# Fitting a nanobody to Rap1 GTPase-GDP dissociation stimulator 1

How does a protein hold on to a surface that is both greasy and polar? This site on Rap1 GTPase-GDP dissociation stimulator 1 mixes helical leucines and glycines with arginine, glutamine and a phenylalanine-bearing strand. A binder must cover the nonpolar parts without stranding polar groups away from water.

Target sequence: MDNLSDTLKKLKITAADRTEGSLEGCLDCLLQALAQNNAETSEKIQGSGILQLFANLLTPQASCTAKVADIIAEVAKNEFMRIPCVDAGLISPLVQLLNSKDQEVLLQTGRALGNICYDSRKYQDIGDTFTTFKEL

Starting nanobody: QVQLVESGGGLVQAGGSLRLSCAASGSISNFLLIGWYRQAPGKQRELVAAILSRGRIFYADSVKGRFTLSRDNAKNTVYLQMNSLKPEDTAVYYCNVLMRGAYWGQGTQVTVSS

A model of the two together, with the target as the first chain:
């Protein structure tokens, strides 16, 4: 079986066990796979069910938070993945991460939110917290 | 590279209004996020309002409906209109532009007296 399927299986185990060393390597593999073929990788990520686990990994204290946000930003480049990212509950933890003092976390969180919230009128009103300025 | 200069802070009575300005030197056309943060004494810095590169604007729940974020691209300036000010809005307000790095202004004090 290909490296991506093995990585996704490891991620589900590693996220459950909170073993940070193995988690970082798996996240790096996902980023490389997204760079190679975003559409195929994004579909496998959705099918694996790990998007919901990412919500739990988006904490200010976790060492992998910036990489998880980076993966979400890359996944959300695919317009068909934006609804799945919202349904996985990723918006709330990402908005909280905008308060981070870590520059890399801020950069990747901003990318992720921008990509998730880019297009859909259905998701532009995320709990009435956000609005487009009228002269856009 | 990019320098941010805030202005418009000051002392105001509860219920009053202030308009904060953040003038940027240098190009910010490729920003990921432009926004305002605030930090009250003894508290963590918190997001107040932000605009993403594609025009989506975020507001903290505590300021929604009272504060309005806007840009004037010709003047390379970002504004925060603050209406119906409350004592809990008292803080140092910081302008932030997120691009390849994070750029911060020096901060401007807003004090709301009861």
């Amino acid at each position: 079986m290909d490296n991506l399927s093995d990585t996704l299986k490891k991620l589900k185990i590693t996220a459950a066990d909170r073993t940070e060393g193995s988690l970082e390597g798996c996240l790096d593999c996902l980023l490389q796979a997204l760079a190679q073929n975003n559409a195929e990788t994004s579909e496998k990520i959705q099918g694996s069910g790990i998007l919901q686990l990412f919500a739990n990994l988006l904490t200010p204290q976790a060492s992998c938070t910036a990489k998880v946000a980076d993966i979400i930003a890359e996944v959300a480049k695919n317009e068909f993945m934006r609804i799945p990212c919202v349904d996985a509950g990723l918006i709330s933890p990402l908005v909280q991460l905008l308060n981070s003092k870590d520059q890399e976390v801020l950069l990747q969180t901003g990318r992720a939110l921008g990509n998730i919230c880019y297009d859909s009128r259905k998701y532009q009103d995320i709990g009435d917290t956000f609005t487009t300025f009228k002269e856009l | 590279q990019v320098q941010l200069v805030e202005s418009g802070g000051g002392l105001v009575q509860a219920g009053g209004s202030l308009r904060l300005s953040c003038a940027a030197s240098g190009s910010i056309s490729n920003f990921l996020l432009i926004g305002w943060y605030r930090q009250a004494p003894g508290k963590q810095r918190e997001l107040v309002a932000a605009i993403l590169s594609r025009g989506r604007i975020f507001y903290a729940d505590s300021v929604k409906g009272r504060f309005t974020l806007s840009r004037d691209n010709a003047k390379n300036t970002v504004y925060l209109q603050m209406n119906s000010l409350k004592p809990e809005d008292t803080a140092v307000y910081y302008c932030n532009v997120l691009m390849r790095g994070a750029y911060w202004g020096q901060g401007t004090q807003v004090t709301v007296s009861s």

Residues are numbered sequentially along each chain, not by an antibody scheme. Nobody has measured binding here; every structure and outcome is computed. Each candidate is compared with the parent sequence, the best design up to that point. Swaps are always in the binder.

## Arg56→Asp/Met99→Pro

In CDR2, Arg56 rests against target Cys117 and hydrogen-bonds to the backbone of target Tyr123. Met99, in CDR3, grazes target Leu107. Here is the call for this pair: predicted binding is down. No reliable pose emerges. Aspartate reverses a charge and proline constrains the backbone, so either could be responsible.

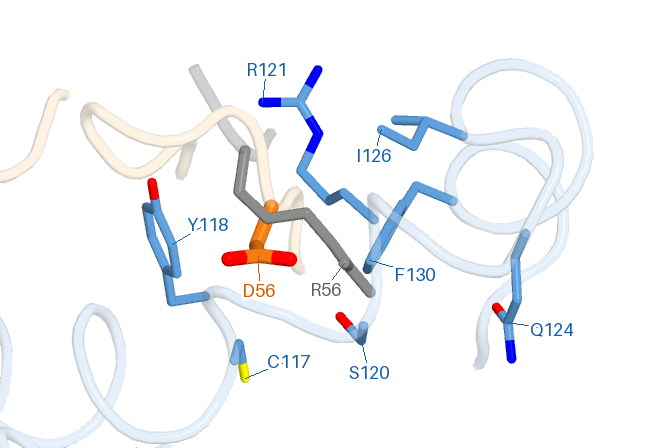
Arg56→Asp near target Cys117, Tyr118 and Gln124, with the old side chain gray, the new one orange and target residues blue. Dashes in these pictures mark polar contacts in a single prediction; some don't hold up in repeat predictions, and the text doesn't count them.

## Leu98→Ala

The binder's Leu98, in CDR3, lies against target Leu106 and Leu107. With alanine, this binder is predicted to grip the target worse. Its placement is uncertain, but a methyl group is probably too short to cover those leucines.

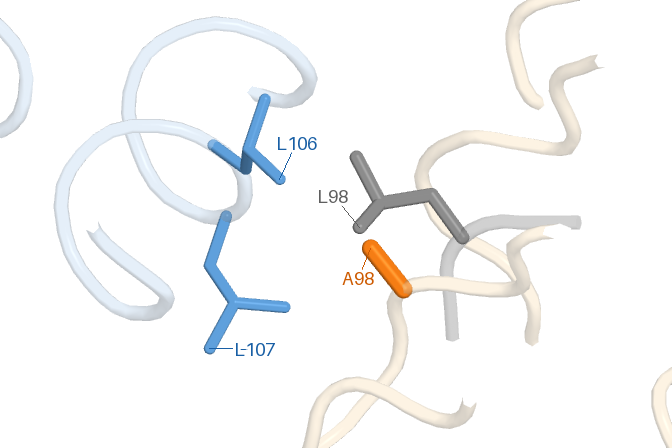
Leu98→Ala beside target Leu106 and Leu107.

## Gly55→Gln/Leu98→Trp

Gly55, in CDR2, skims target Leu136, while binder Leu98 meets the same leucine pair. Modelled binding by this variant trails that of the parent sequence. There is no dependable pose. Tryptophan may crowd the helix, or the loop may need glycine's flexibility.

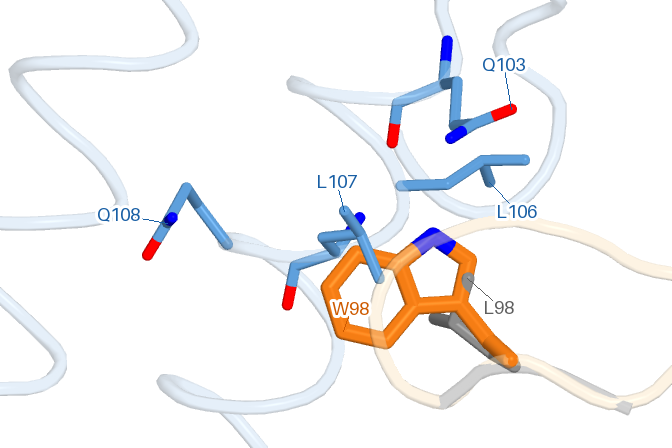
Leu98→Trp, laid onto the parent's pose, near target Gln103, Leu106 and Leu107.

## Ile57→Leu/Leu98→Phe

Ile57, in CDR2, brushes target Thr132 and Phe133; binder Leu98 covers target Leu106 and Leu107. The computed call for these swaps is that binding is down. The complex again remains unresolved. Both swaps preserve hydrophobicity, which points to shape as the difficulty.

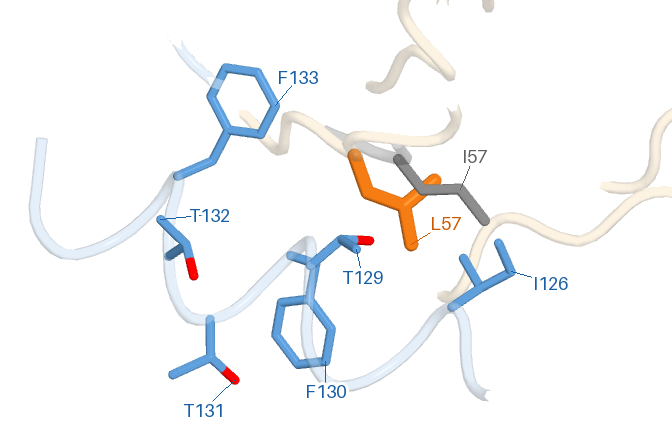
Ile57→Leu near target Phe130, Thr132 and Phe133.

## Ile57→Glu/Leu98→Phe

Now a charge replaces Ile57 at the edge of the target strand, and phenylalanine again faces the leucine pair. This binder is expected to grip worse, and has no trustworthy pose. The shared Phe98 is a suspect, though it is never tested alone.

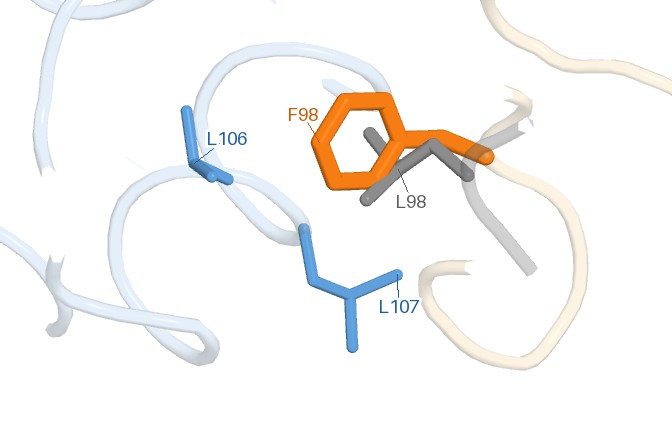
Leu98→Phe beside target Leu106 and Leu107.

## Leu52→Glu

Leu52, in CDR2, sits on target Leu113 and Gly114. Predicted binding by the glutamate variant falls behind the parent's. No clear pose forms, plausibly because burying a carboxylate on a nonpolar patch costs it its water.

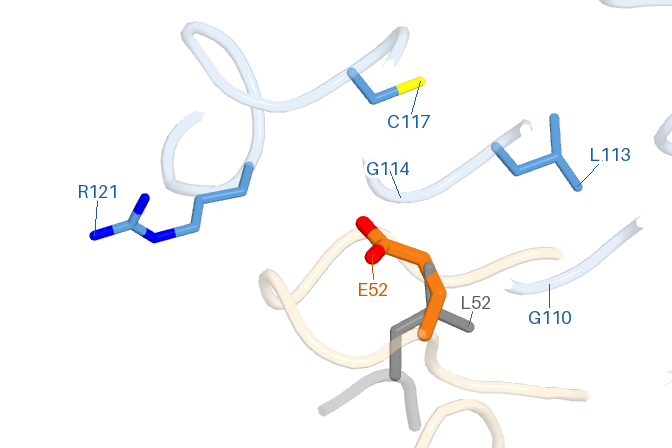
Leu52→Glu near target Leu113, Gly114 and Cys117.

## Leu32→Tyr/Ser53→Asn

Leu32, in CDR1, leans on target Arg111; Ser53, in CDR2, has no lasting partner. Here the prediction is that binding is sharply up, and this candidate becomes the parent sequence.

Tyr32 spans target Gly110 and Arg111, while Asn53 still lacks a steady contact. The pose shifts: binder Leu52 reaches target Cys117 as binder Phe58 leaves it, and framework Trp104 meets target Leu106 and hydrogen-bonds to target Gln103. A flat ring may suit the surface that glycine leaves open, but this pair cannot apportion credit.

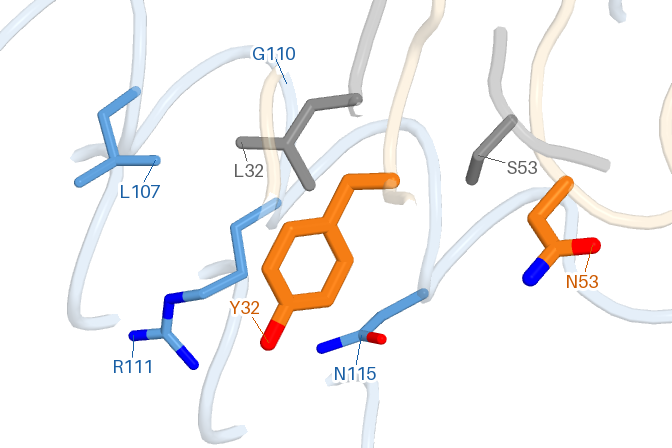
Leu32→Tyr/Ser53→Asn near target Gly110, Arg111 and Asn115.

## Arg100→Phe/Gly101→Val

Both CDR3 residues only graze target Leu107. With these swaps, the modelled grip is worse. The replacements remain just as peripheral, and binder Trp104 loses its hydrogen bond to target Gln103. The added bulk seems to disturb the loop without burying useful surface.

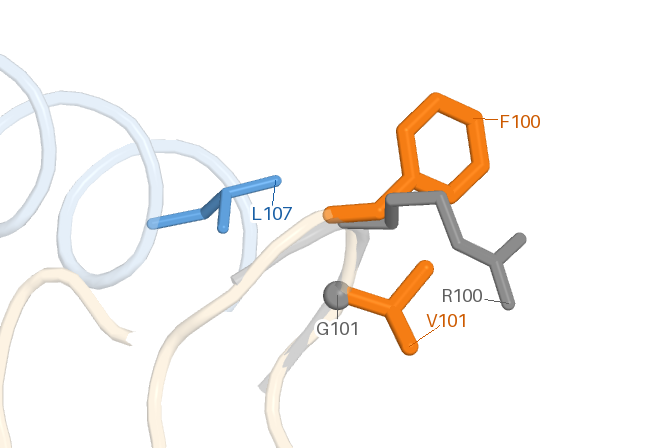
Arg100→Phe/Gly101→Val beside target Leu107.

## Tyr32→Lys/Leu52→Phe

Tyr32 covers target Gly110 and Arg111, and Leu52 contacts target Leu113 and Cys117. Computed binding by this variant falls far short of the parent's.

Lys32 hardly reaches its neighbours, and Phe52 settles on target Leu98 and Leu113. In the shifted pose, binder Phe58 trades target Phe133 for Val95, and binder Trp104 loses target Gln103 and Leu106. Repulsion between lysine and arginine, crowding by the ring, or both could explain this.

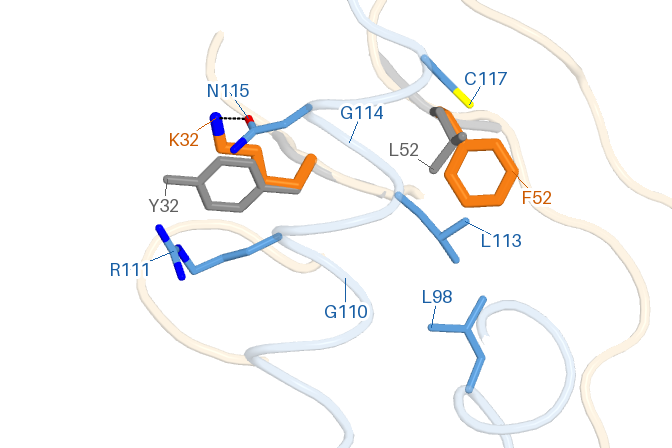
Tyr32→Lys/Leu52→Phe, with the parent laid onto the new pose, near target Leu98, Arg111 and Leu113.

## Arg56→Ile

In the current parent, Arg56 lies along target Gln124, hydrogen-bonds to its backbone and forms a salt bridge with target Asp128. The call for isoleucine: predicted binding is up, and the swap is carried forward.

Ile56 nestles against target Tyr123, binder Asn53 reaches target Gly114, and binder Phe58 gains target Leu98. Exposed salt bridges often contribute little because water competes for both charges, so compact nonpolar packing may be worth more here.

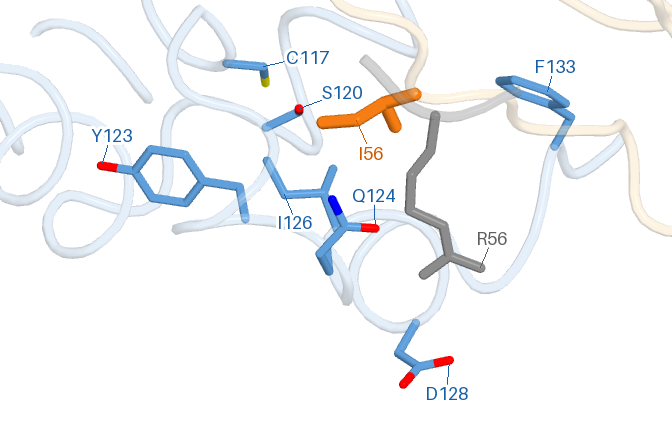
Arg56→Ile near target Tyr123, Gln124 and Asp128.

## Tyr59→Trp/Leu98→Ile

Tyr59, in CDR2, has no consistent contact, and binder Leu98 now touches only target Leu106. With both swaps, this binder is predicted to grip better and becomes the parent sequence.

Ile98 covers target Leu106, Leu107 and Gly110, whereas Trp59 merely skims target Thr129, Phe130 and Thr132. Binder Leu33 gains target Gly110 as binder Tyr32 lets it go, and binder Phe58 leaves target Leu98. Isoleucine's branching may fit the helix more snugly at the same size, though neither swap is isolated.

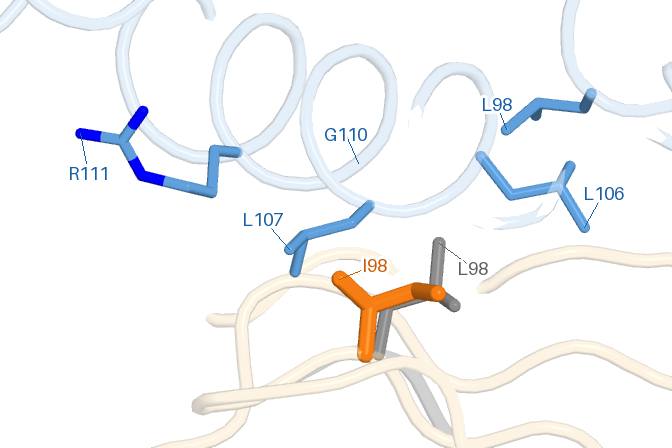
Leu98→Ile near target Leu106, Leu107 and Gly110.

## Leu52→Asn/Trp59→Tyr

Leu52 rests on target Leu113 and Cys117, and Trp59 lightly touches the target around Phe130. Predicted binding by this variant trails the parent's by a wide margin.

Asn52 hydrogen-bonds to the backbone of target Cys117. Tyr59 meets target Phe133, and binder Tyr59 and Asp61 make backbone hydrogen bonds with target Thr131 and Thr129, respectively. Binder Phe58 moves from target Phe130 to Cys117. Since earlier parents carried Tyr59, lost nonpolar packing at 52 is the likelier cause, and the new hydrogen bonds apparently cannot repay it.

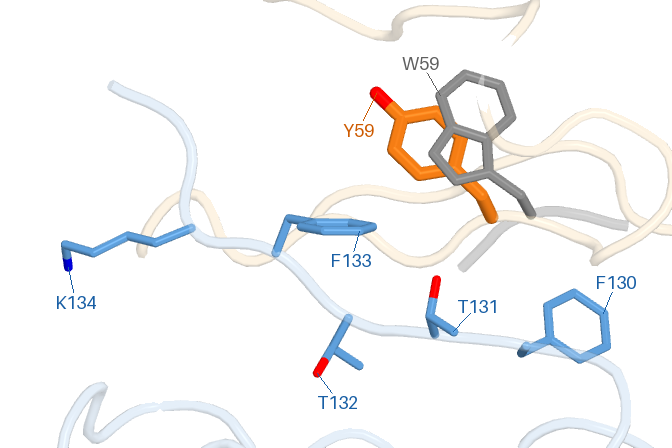
Trp59→Tyr near target Phe130, Thr131 and Phe133.

## Tyr32→Leu

This swap restores the starting residue where Tyr32 lies against target Arg111. The modelled call is that binding is down. Leu32 touches target Arg111 and Gly114, but the pose shifts. Binder Arg54 gains a hydrogen bond to target Tyr118, while binder Tyr37 and Asn53 lose their packing on target Leu98 and Gly114, respectively. Tyrosine therefore matters in its own right, perhaps because its ring pairs well with arginine.

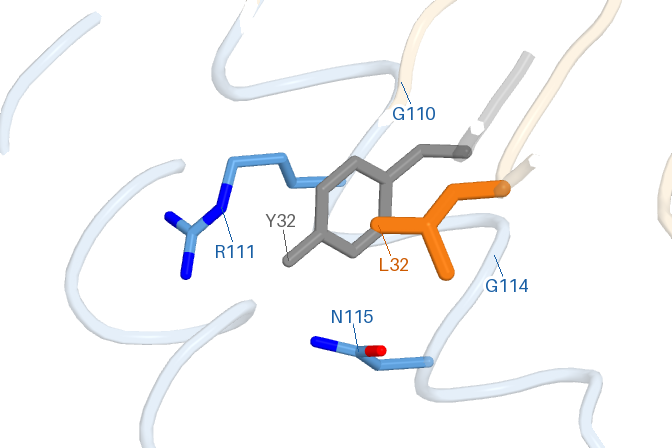
Tyr32→Leu near target Arg111 and Gly114.

## Leu33→Met

Leu33, in CDR1, contacts target Leu98 and Gly110. With methionine, the expected grip is about the same, and the parent stays. Met33 keeps both partners, suggesting that a similarly sized nonpolar chain serves equally well.

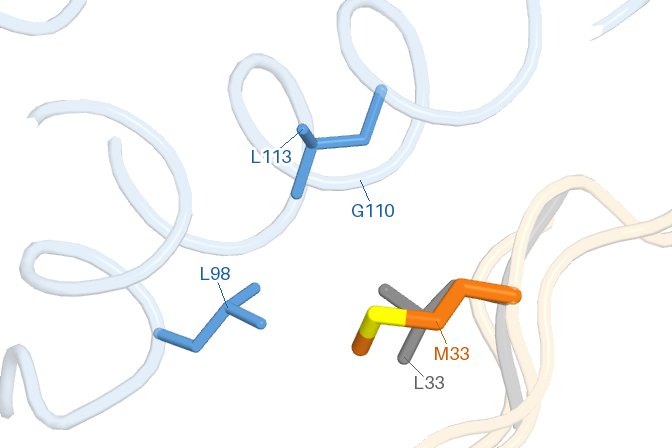
Leu33→Met near target Leu98 and Gly110.

## Leu52→Trp

Leu52 again starts against target Leu113 and Cys117. Computed binding by the tryptophan variant lags behind the parent's. Trp52 keeps target Cys117 but exchanges Leu113 for Gly114, and the pose moves. Binder Ile56 gains target Phe130, but binder Asn53 leaves target Gly114 and binder Arg54 loses its hydrogen bond to the target's Tyr118 backbone. The ring is probably too bulky.

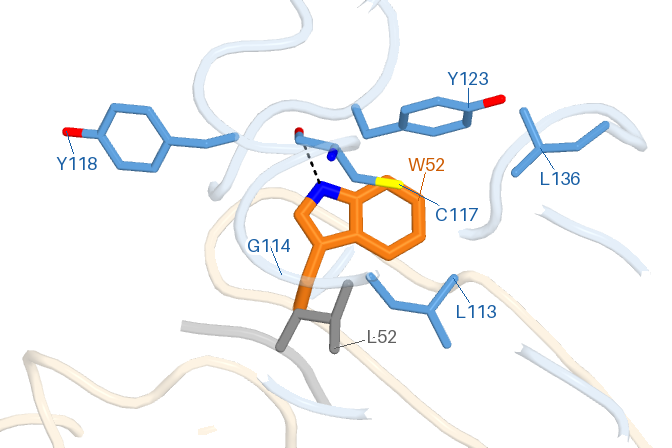
Leu52→Trp near target Leu113, Gly114 and Cys117.

## The resulting design

The best design carries Leu32→Tyr/Ser53→Asn/Arg56→Ile/Tyr59→Trp/Leu98→Ile. It is predicted to bind far better than the start, with a confidently modelled interface.

Final sequence: QVQLVESGGGLVQAGGSLRLSCAASGSISNFYLIGWYRQAPGKQRELVAAILNRGIIFWADSVKGRFTLSRDNAKNTVYLQMNSLKPEDTAVYYCNVIMRGAYWGQGTQVTVSS

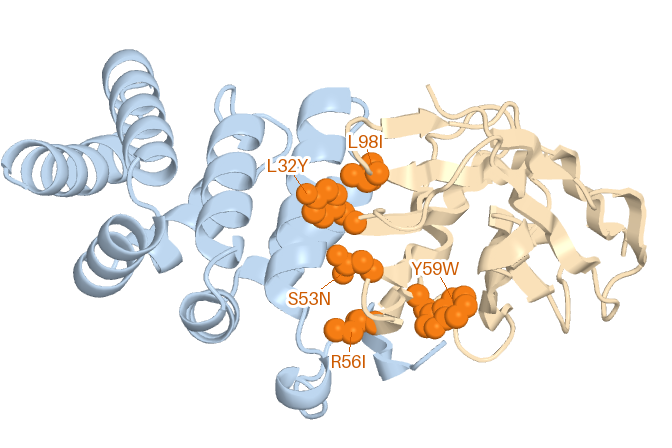
The final complex, with the target pale blue, the binder pale orange and side chains that differ from the start as orange spheres.

## What this target wants

The predictions favor a closely fitted nonpolar core: leucine at binder 52 on target Leu113 and Cys117, isoleucine at 56 on target Cys117 and Ser120, and a medium-sized branched chain at 98 on target Leu106, Leu107 and Gly110. They prefer tyrosine at 32 against target Arg111 and accept leucine or methionine at 33. The separate contributions of binder Asn53, Trp59 and Ile98 remain uncertain.

Unchanged binder residues complete the modelled interface. Tyr37 and Leu47 clasp target Leu98, Phe58 covers target Ile91, Val95 and Phe130, Arg54 holds target Tyr118, and Trp104 engages target Gln103 and Leu106.

The predictions discourage charged, polar or aromatic replacements at binder 52, alanine or rings at 98, and greasy bulk at 100 and 101, although several of these were tried only in pairs. Here they favor matching shape over simply adding size or hydrogen bonds.